Mutations in a nanobody modelled against an AraC family transcriptional regulator

The target is an AraC family transcriptional regulator from Bacillaceae, possibly a single domain of the protein: MTEHFAENLTIQQAANEVNFSPTYFSRIFKKETGHSFISYLTFVRIQKAVWLLRHTDQTIEKIAFEQGFNTPNYFSTIFKKVVGLSPSEYRATKEIIFI

The starting binder is a nanobody (VHH) of 121 residues: QVQLVESGGGLVQPGGSLRLSCAASGIIFSIIAMGWYRQAPGKQRELVARSIINVIDLYADSVKGRFTISRDNDKSTVYLQMNSLKPEDTAVYYCNILELRGSGDLFDDSWGQGTQVTVSS

Predicted structure:
């Protein structure tokens, strides 16, 4: 529930920045890019999480919350789908990041 | 829909090299990650190398320094350069890409059919 609300607020915030209704913003974003704003936003959040896991000692729970995920379990699932490793597995590596 | 075709597998002696290619065709719009996985007989499929575009390249510990993932700069082809091959690298190698999607799941996985790599005398 709360994850869904957080996602809706983020869409509404972006729509407000360009003075569009949330519904219109979502349609235009998908038309212009070929993918949903939520899909794009989720990837951006994972990119930020990759940096935080390497460069800070924040807990996985704190990182998940700060990136707009409502549960650490959902965050870990999405992180692993994108990165190929769980957040804890990734943090244990010593790979150099590009961002 | 994206179609993935791997090539470059085969039989090679220990210490040899192979270069795997994975050509993606069809409409390819928003690739955000690509990688190589492998599965030896009786084992689970494991990550070999994965590139999260403009973020990081990851390697399994067992292949670091020997394998390099790379990408054609204008396409749709991903490579795995495999040097100093060992019998333990024997497996079917699978290409994978991840794309942004507009509905349902946030992302779409696509997998190739696999290419056999065999390292033996």
């Amino acid at each position: 529930m709360t994850e869904h609300f957080a996602e809706n607020l983020t869409i509404q915030q972006a729509a407000n920045e360009v003075n569009f209704s949330p519904t219109y913003f979502s349609r235009i974003f998908k038309k212009e890019t070929g993918h949903s704003f939520i899909s794009y936003l989720t990837f951006v959040r994972i990119q930020k999480a990759v940096w935080l896991l390497r460069h800070t000692d924040q807990t996985i729970e704190k990182i998940a919350f700060e990136q707009g995920f409502n549960t650490p379990n959902y965050f870990s699932t999405i992180f692993k789908k994108v990165v190929g490793l769980s957040p804890s597995e990734y943090r244990a590596t010593k790979e150099i990041i590009f961002i | 829909q994206v179609q993935l075709v791997e090539s470059g597998g085969g039989l090679v002696q220990p210490g040899g090299s192979l270069r795997l290619s994975c050509a993606a065709s069809g409409i390819i719009f928003s690739i955000i990650a690509m990688g190589w996985y492998r599965q030896a007989p009786g084992k689970q499929r494991e990550l070999v190398a994965r590139s999260i575009i403009n973020v990081i390249d990851l390697y399994a510990d067992s292949v670091k320094g020997r394998f390099t993932i790379s990408r054609d700069n204008d396409k749709s082809t991903v490579y795995l350069q495999m040097n100093s091959l060992k019998p333990e690298d024997t497996a079917v190698y699978y290409c994978n890409i991840l794309e942004l999607r507009g509905s349902g799941d946030l992302f779409d996985d696509s997998w190739g059919q696999g290419t056999q790599v065999t390292v033996s005398s």

Residues are numbered sequentially along each chain, without an antibody numbering scheme, and mutations always refer to the nanobody. All structures and outcomes here come from structure prediction, and binding has not been measured.

The site spans helices and adjoining loops of the target, with helical F43, V82 and V83 offering a nonpolar surface. In the starting model, the nanobody's CDR1 meets target G34, H35 and F43. CDR2 covers target F43 and K81 to V83 and extends to L85, Y90 and the C-terminal residues E95 to I99. CDR3 runs along the target from H35 to T42 and also reaches K81 and V82. Each trial is made from the best design so far and compared with it.

Trial 1. L58F + L98A comes out far behind in the prediction. In the starting nanobody, L58 of CDR2 rests against target L85, Y90 and E95, and L98 of CDR3 against target K81 and V82. The variant cannot be placed reliably, so its contacts are unknown. The phenyl ring may crowd the first patch, or alanine may leave a gap at the second, and the trial does not separate these possibilities. Neither mutation is kept.

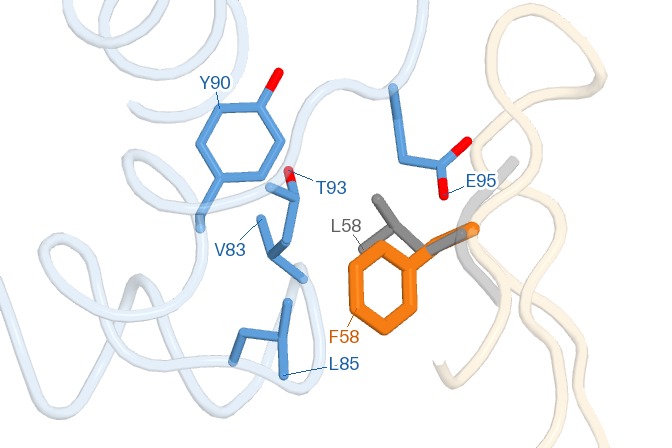
L58F, laid onto the earlier design's pose, near target V83, L85, Y90, T93 and E95, with the old side chain gray, the new one orange and target residues blue, as in all close-ups. Each close-up shows one of several predicted models, with close polar atoms joined by dashes; a bond that most other predictions lack is treated as absent in the text.

Trial 2. L58I + G102S comes out about level with the starting design. Isoleucine at 58 retains the contacts with target L85 and Y90 but loses E95. In CDR3, serine at 102 only skims target K30, G34, H35 and S36, as glycine did. A swap between leucine and its isomer and a small addition at the rim appear to be tolerated together, and the starting design stays.

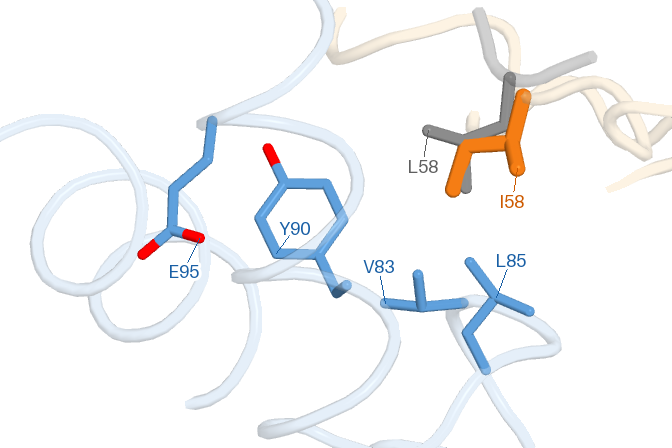
L58I with target V83, L85, Y90 and E95.

Trial 3. The calculation is essentially indifferent to D57P. In CDR2, D57 lies against target F98, whereas proline has no lasting contact. Nearby, binder I53 gains packing with target F43 and a backbone hydrogen bond to Q47. Binder I52, V55 and I56 lose touch with target V82, Q47 and Y90, respectively. The gains and losses may offset each other, and the mutation is not adopted.

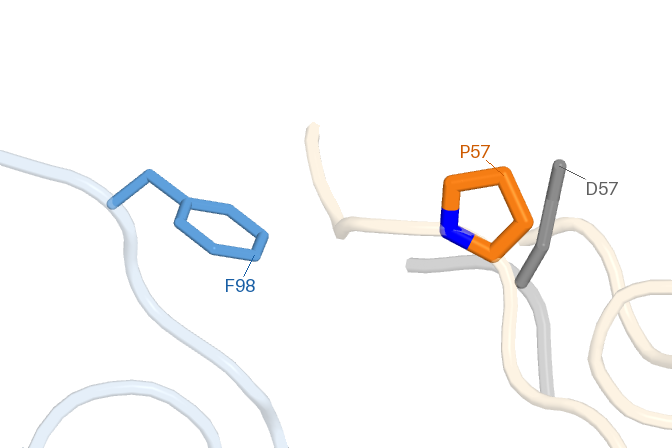
D57P with target F98.

Trial 4. D57E + L100E is strongly disfavored by the calculation, which yields no dependable complex. Before mutation, binder D57 meets target F98, and L100 in CDR3 lies among target H35, S39 and Y40. A carboxylate in place of that leucine would be costly to shield from water. Since position 57 tolerated proline, L100E is the likelier cause, although it is not tested alone. Both mutations are discarded.

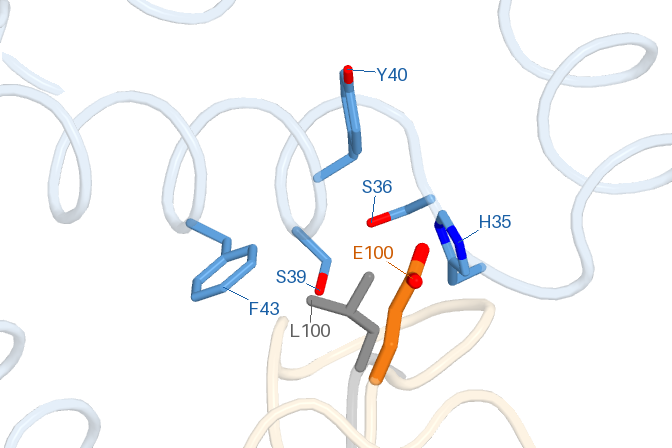
L100E, laid onto the earlier design's pose, with target H35, S36, S39, Y40 and F43.

Trial 5. I56P + L106P comes out ahead in the prediction. In CDR2, proline at 56 gives up the contacts that isoleucine made with target Y90, E95, I96 and I97. In CDR3, proline at 106 preserves the backbone hydrogen bond to target S39 and the contact with T42, while exchanging I38 for packing against S39 and I78. Elsewhere, binder L47 reaches target G84, and binder I53 gains target F43 and a backbone hydrogen bond to Q47. Binder V55 loses target Q47 and V50. Proline restricts the backbone and may help hold either loop in a suitable shape, but the gain cannot be assigned to one mutation. The double mutant becomes the best design so far.

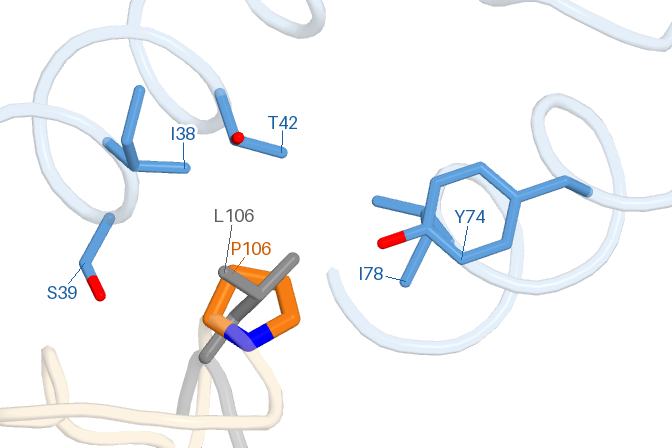
L106P with target I38, S39, T42, Y74 and I78.

Trial 6. L58I, now introduced alone into the two-proline design, is favored by the calculation. Leucine here contacts target L85 and Y90, while isoleucine contacts V83 and Y90. Binder V55 recovers its contact with target Q47, and framework D61 gains a hydrogen bond to the backbone of target K94. Isoleucine branches closer to the backbone and may fit this nonpolar patch better. The same mutation brought no gain alongside G102S in trial 2, so its benefit may depend on the prolines. It is carried forward, and the best design so far is now I56P + L58I + L106P.

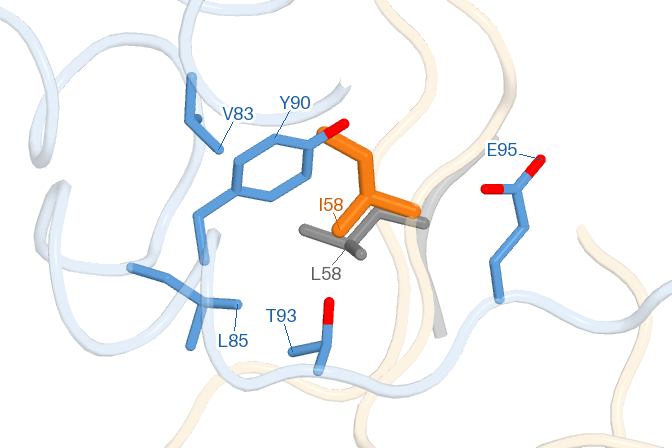
L58I with target V83, L85, Y90, T93 and E95.

Trial 7. G102A leaves the prediction about where it was. In the best design so far, G102 of CDR3 forms a backbone hydrogen bond to target K30. Alanine lacks this bond and merely grazes target K30, G34, H35 and S36. The bond seems to contribute little, perhaps because it lies at the edge of the site where water can replace it. Glycine is retained.

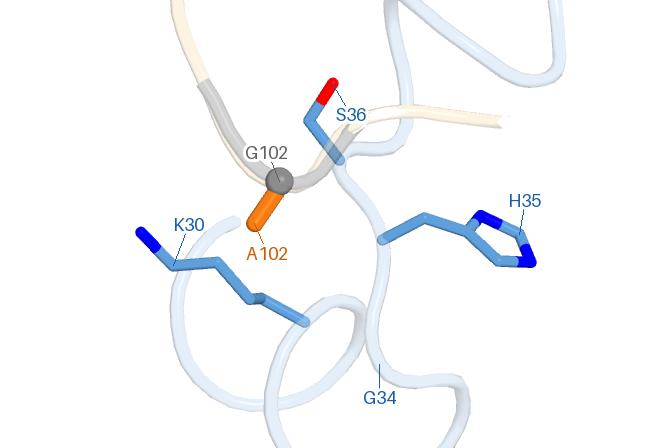
G102A with target K30, G34, H35 and S36.

Trial 8. With A33Y, the design falls far behind in the prediction. A33 of CDR1 makes only marginal contact with target V82, and the tyrosine variant has no trustworthy placement on the target. A light contact need not mean that there is space to fill. The ring probably collides with the target or displaces neighboring binder side chains. Alanine stays.

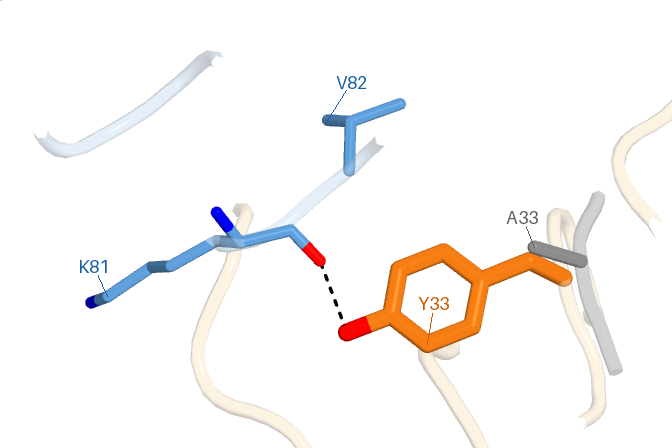
A33Y with target K81 and V82.

Trial 9. D109S is neither favored nor disfavored by the calculation. Both aspartate and serine at this CDR3 position just brush target K81. An acid near a lysine might suggest a useful attraction, but removing the charge has no evident cost, so any such attraction is probably weak. The mutation is not kept.

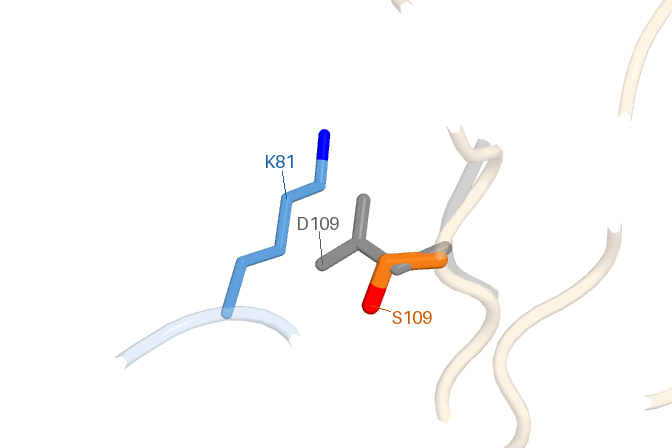
D109S with target K81.

Trial 10. The calculation heavily disfavors R50W + I52W. In CDR2, R50 hydrogen-bonds to the backbone of target K81 and V82 and lies against V83, while I52 contacts target F43, V82 and V83. No credible binding arrangement emerges with the tryptophans. An indole cannot reproduce arginine's array of hydrogen bond donors, and the large rings may overfill this closely fitted region. Either mutation could be responsible, and both are dropped.

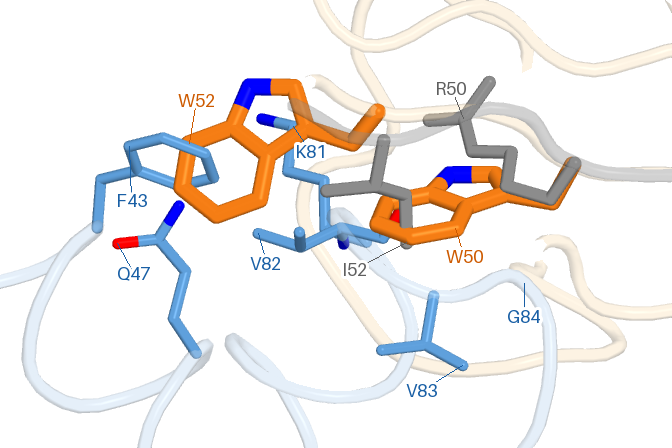
R50W + I52W, laid onto the earlier design's pose, with target F43, Q47, K81, V82, V83 and G84.

Trial 11. G102S + D109S comes out roughly even with the best design so far. Like alanine, serine at 102 loses the backbone hydrogen bond to target K30 and only skims that residue and G34 to S36. Serine at 109 this time loses even the faint contact with target K81. The result supports a peripheral role for both CDR3 positions, and neither mutation is adopted.

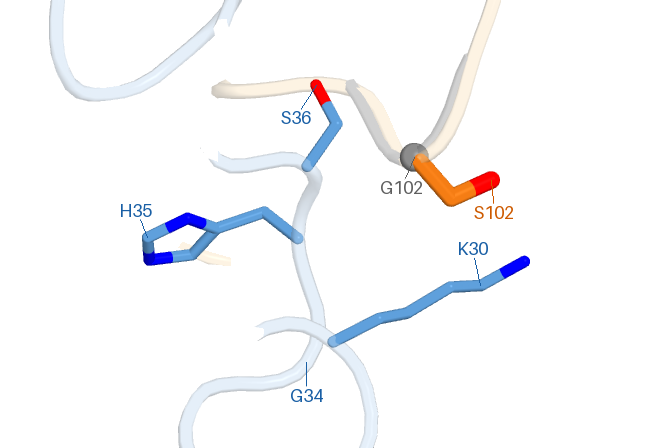
G102S with target K30, G34, H35 and S36.

Trial 12. E99R makes no appreciable difference to the prediction. Neither glutamate nor arginine at this CDR3 position engages the target consistently, which probably explains why a charge reversal is tolerated. Binder F29, S30 and L100 pick up contacts with target G34, H35 and F43, respectively, but these bring no net advantage. Glutamate remains.

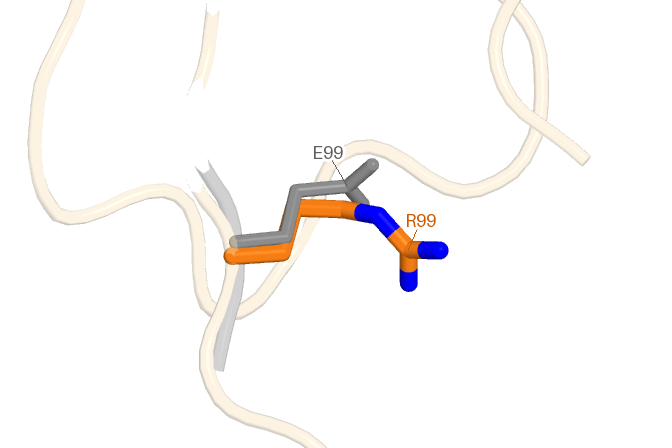
E99R, with no target residue close enough to be drawn.

Trial 13. A33W is disfavored by a wide margin in the calculation. Where binder A33 sat at the edge of contact with target V82, tryptophan leaves the complex without a well-defined arrangement. Together with the tyrosine result, this suggests that the CDR1 position has no room for a large aromatic side chain. The mutation is rejected.

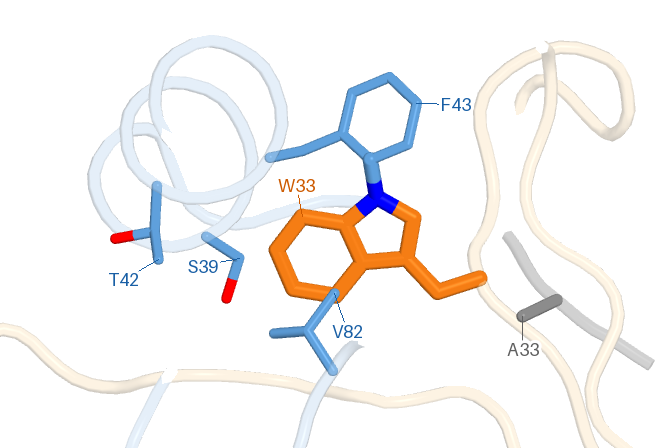
A33W with target S39, T42, F43 and V82.

Trial 14. For S30K + D109E, the predicted standing is essentially unchanged. In CDR1, S30 lightly touches target T33 and H35, and the longer lysine settles against H35. Glutamate at 109 remains as marginal to target K81 as aspartate was. Added reach at these rim positions appears to offer little, and the pair is not carried forward.

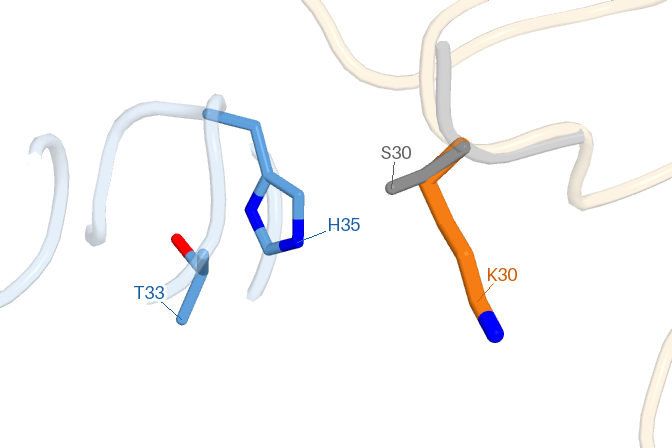
S30K with target T33 and H35.

Trial 15. R50Y + I58L ends up far behind in the prediction. Beforehand, binder R50 hydrogen-bonds to the backbone of target K81 and V82 and contacts V83, and binder I58 rests on target V83 and Y90. The variant cannot be positioned with confidence. I58L simply restores the leucine of the trial 5 design, which formed a well-defined complex, so the collapse points to R50Y. Arginine probably suits this spot because it can donate hydrogen bonds to carbonyls exposed at the end of a target helix, which a rigid aromatic ring does poorly. Neither mutation is kept.

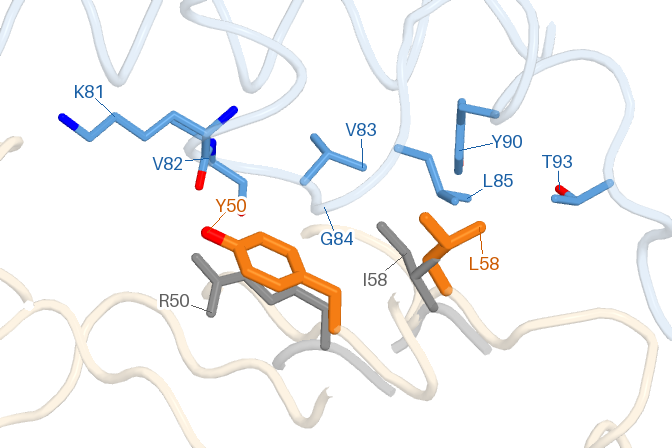
R50Y + I58L, laid onto the earlier design's pose, with target K81, V82, V83, G84, L85, Y90 and T93.

Trial 16. On its own, I52L comes out behind in the prediction. Isoleucine at this CDR2 position bridges target F43, V82 and V83, whereas leucine keeps the valines but loses F43. The side chains are equal in size and similarly nonpolar, so the difference is most likely one of shape, with isoleucine's branching better placed to span the patch. Isoleucine is retained.

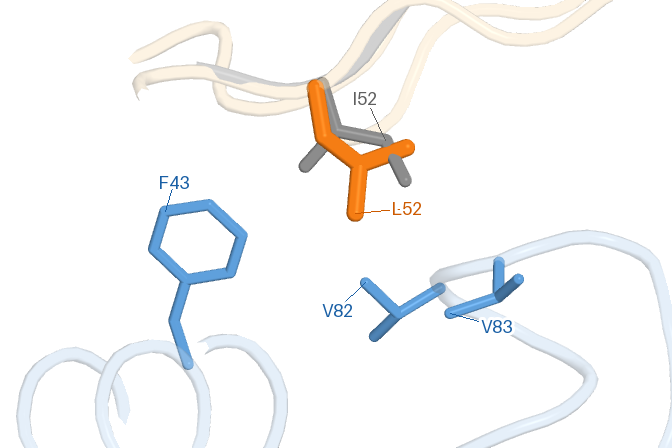
I52L with target F43, V82 and V83.

Trial 17. R101K + D109S is on a par with the best design so far in the calculation. R101 of CDR3 uses its backbone to hydrogen-bond to the backbone of target S36 and to S39. Lysine keeps the S39 bond but not the S36 bond, and serine at 109 loses the slight contact with target K81. Because position 101 interacts through its main chain, a similar side chain can plausibly stand in. The best design so far is unchanged.

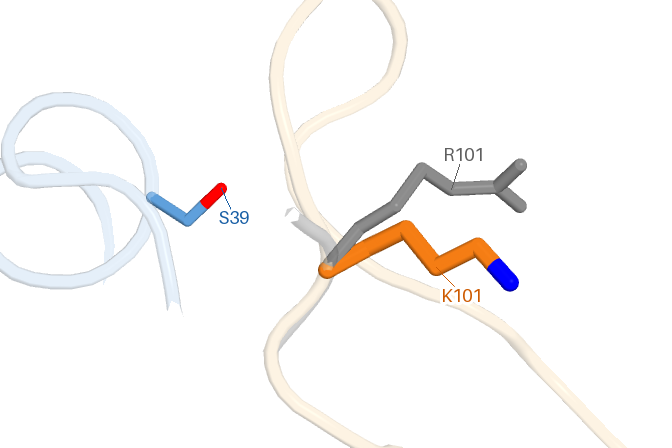
R101K with target S39.

Trial 18. I52M + R101T is sharply disfavored by the calculation. Like leucine, methionine at 52 contacts target V82 and V83 but misses F43. Threonine at 101 preserves the backbone hydrogen bonds to target S36 and S39, although binder P106 loses its packing against target S39 and I78. The missing F43 contact echoes trial 16, and the larger setback may reflect an additional shift in CDR3. The separate effects of the mutations are unresolved, and neither is kept.

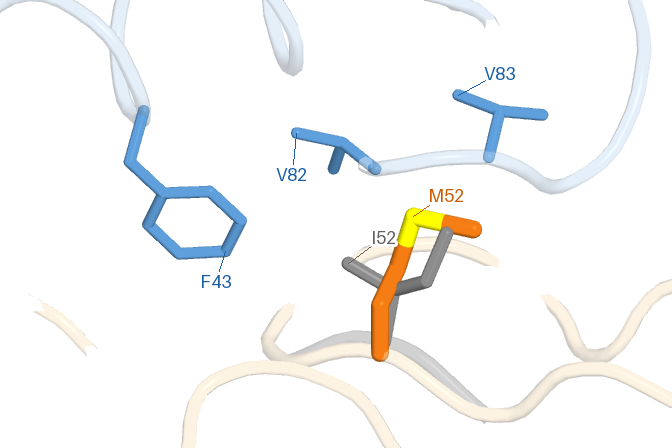
I52M with target F43, V82 and V83.

The best design overall is that of trial 6, carrying I56P + L58I + L106P. It comes out far ahead of the starting nanobody in the prediction, and its modelled interface is of moderate confidence.

Its sequence is: QVQLVESGGGLVQPGGSLRLSCAASGIIFSIIAMGWYRQAPGKQRELVARSIINVPDIYADSVKGRFTISRDNDKSTVYLQMNSLKPEDTAVYYCNILELRGSGDPFDDSWGQGTQVTVSS

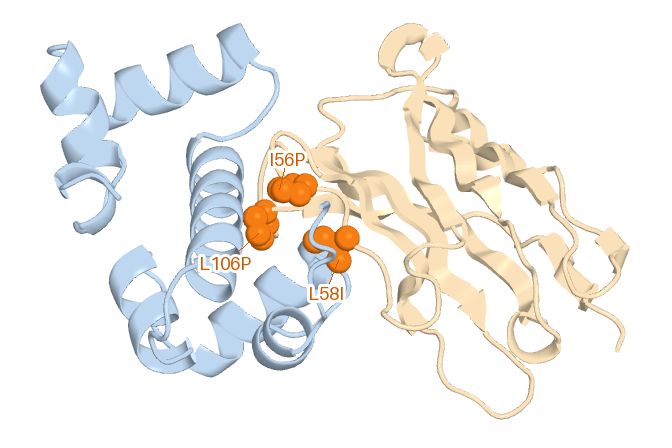
The whole final complex, with the target pale blue, the binder pale orange and the side chains that differ from the start as orange spheres.

The predictions favor a binder that fits the target's nonpolar F43, V82 and V83 surface closely and hydrogen-bonds to the backbone beside it. In CDR2, this means arginine at 50 for the backbone of target K81 and V82, isoleucine at 52 to span the nonpolar patch, and isoleucine at 58 against target V83 and Y90. Binder I32, I53 and F107 also cover target F43, although they are not varied here. Prolines at 56 and 106 are favored as a pair, with P106 lying against target S39, T42 and I78. The leucines at 98 and 100 are best retained, with the caveat that each was replaced only alongside another mutation.

Binder position 101 contributes mainly through its backbone, and positions 30, 57, 99, 102 and 109 tolerate some substitutions without a predicted gain. The predictions argue against large aromatic side chains at 33 or 50, against replacing the isoleucine at 52 even with a close relative, and, less certainly, against an aromatic ring at 58 or a negative charge at 100.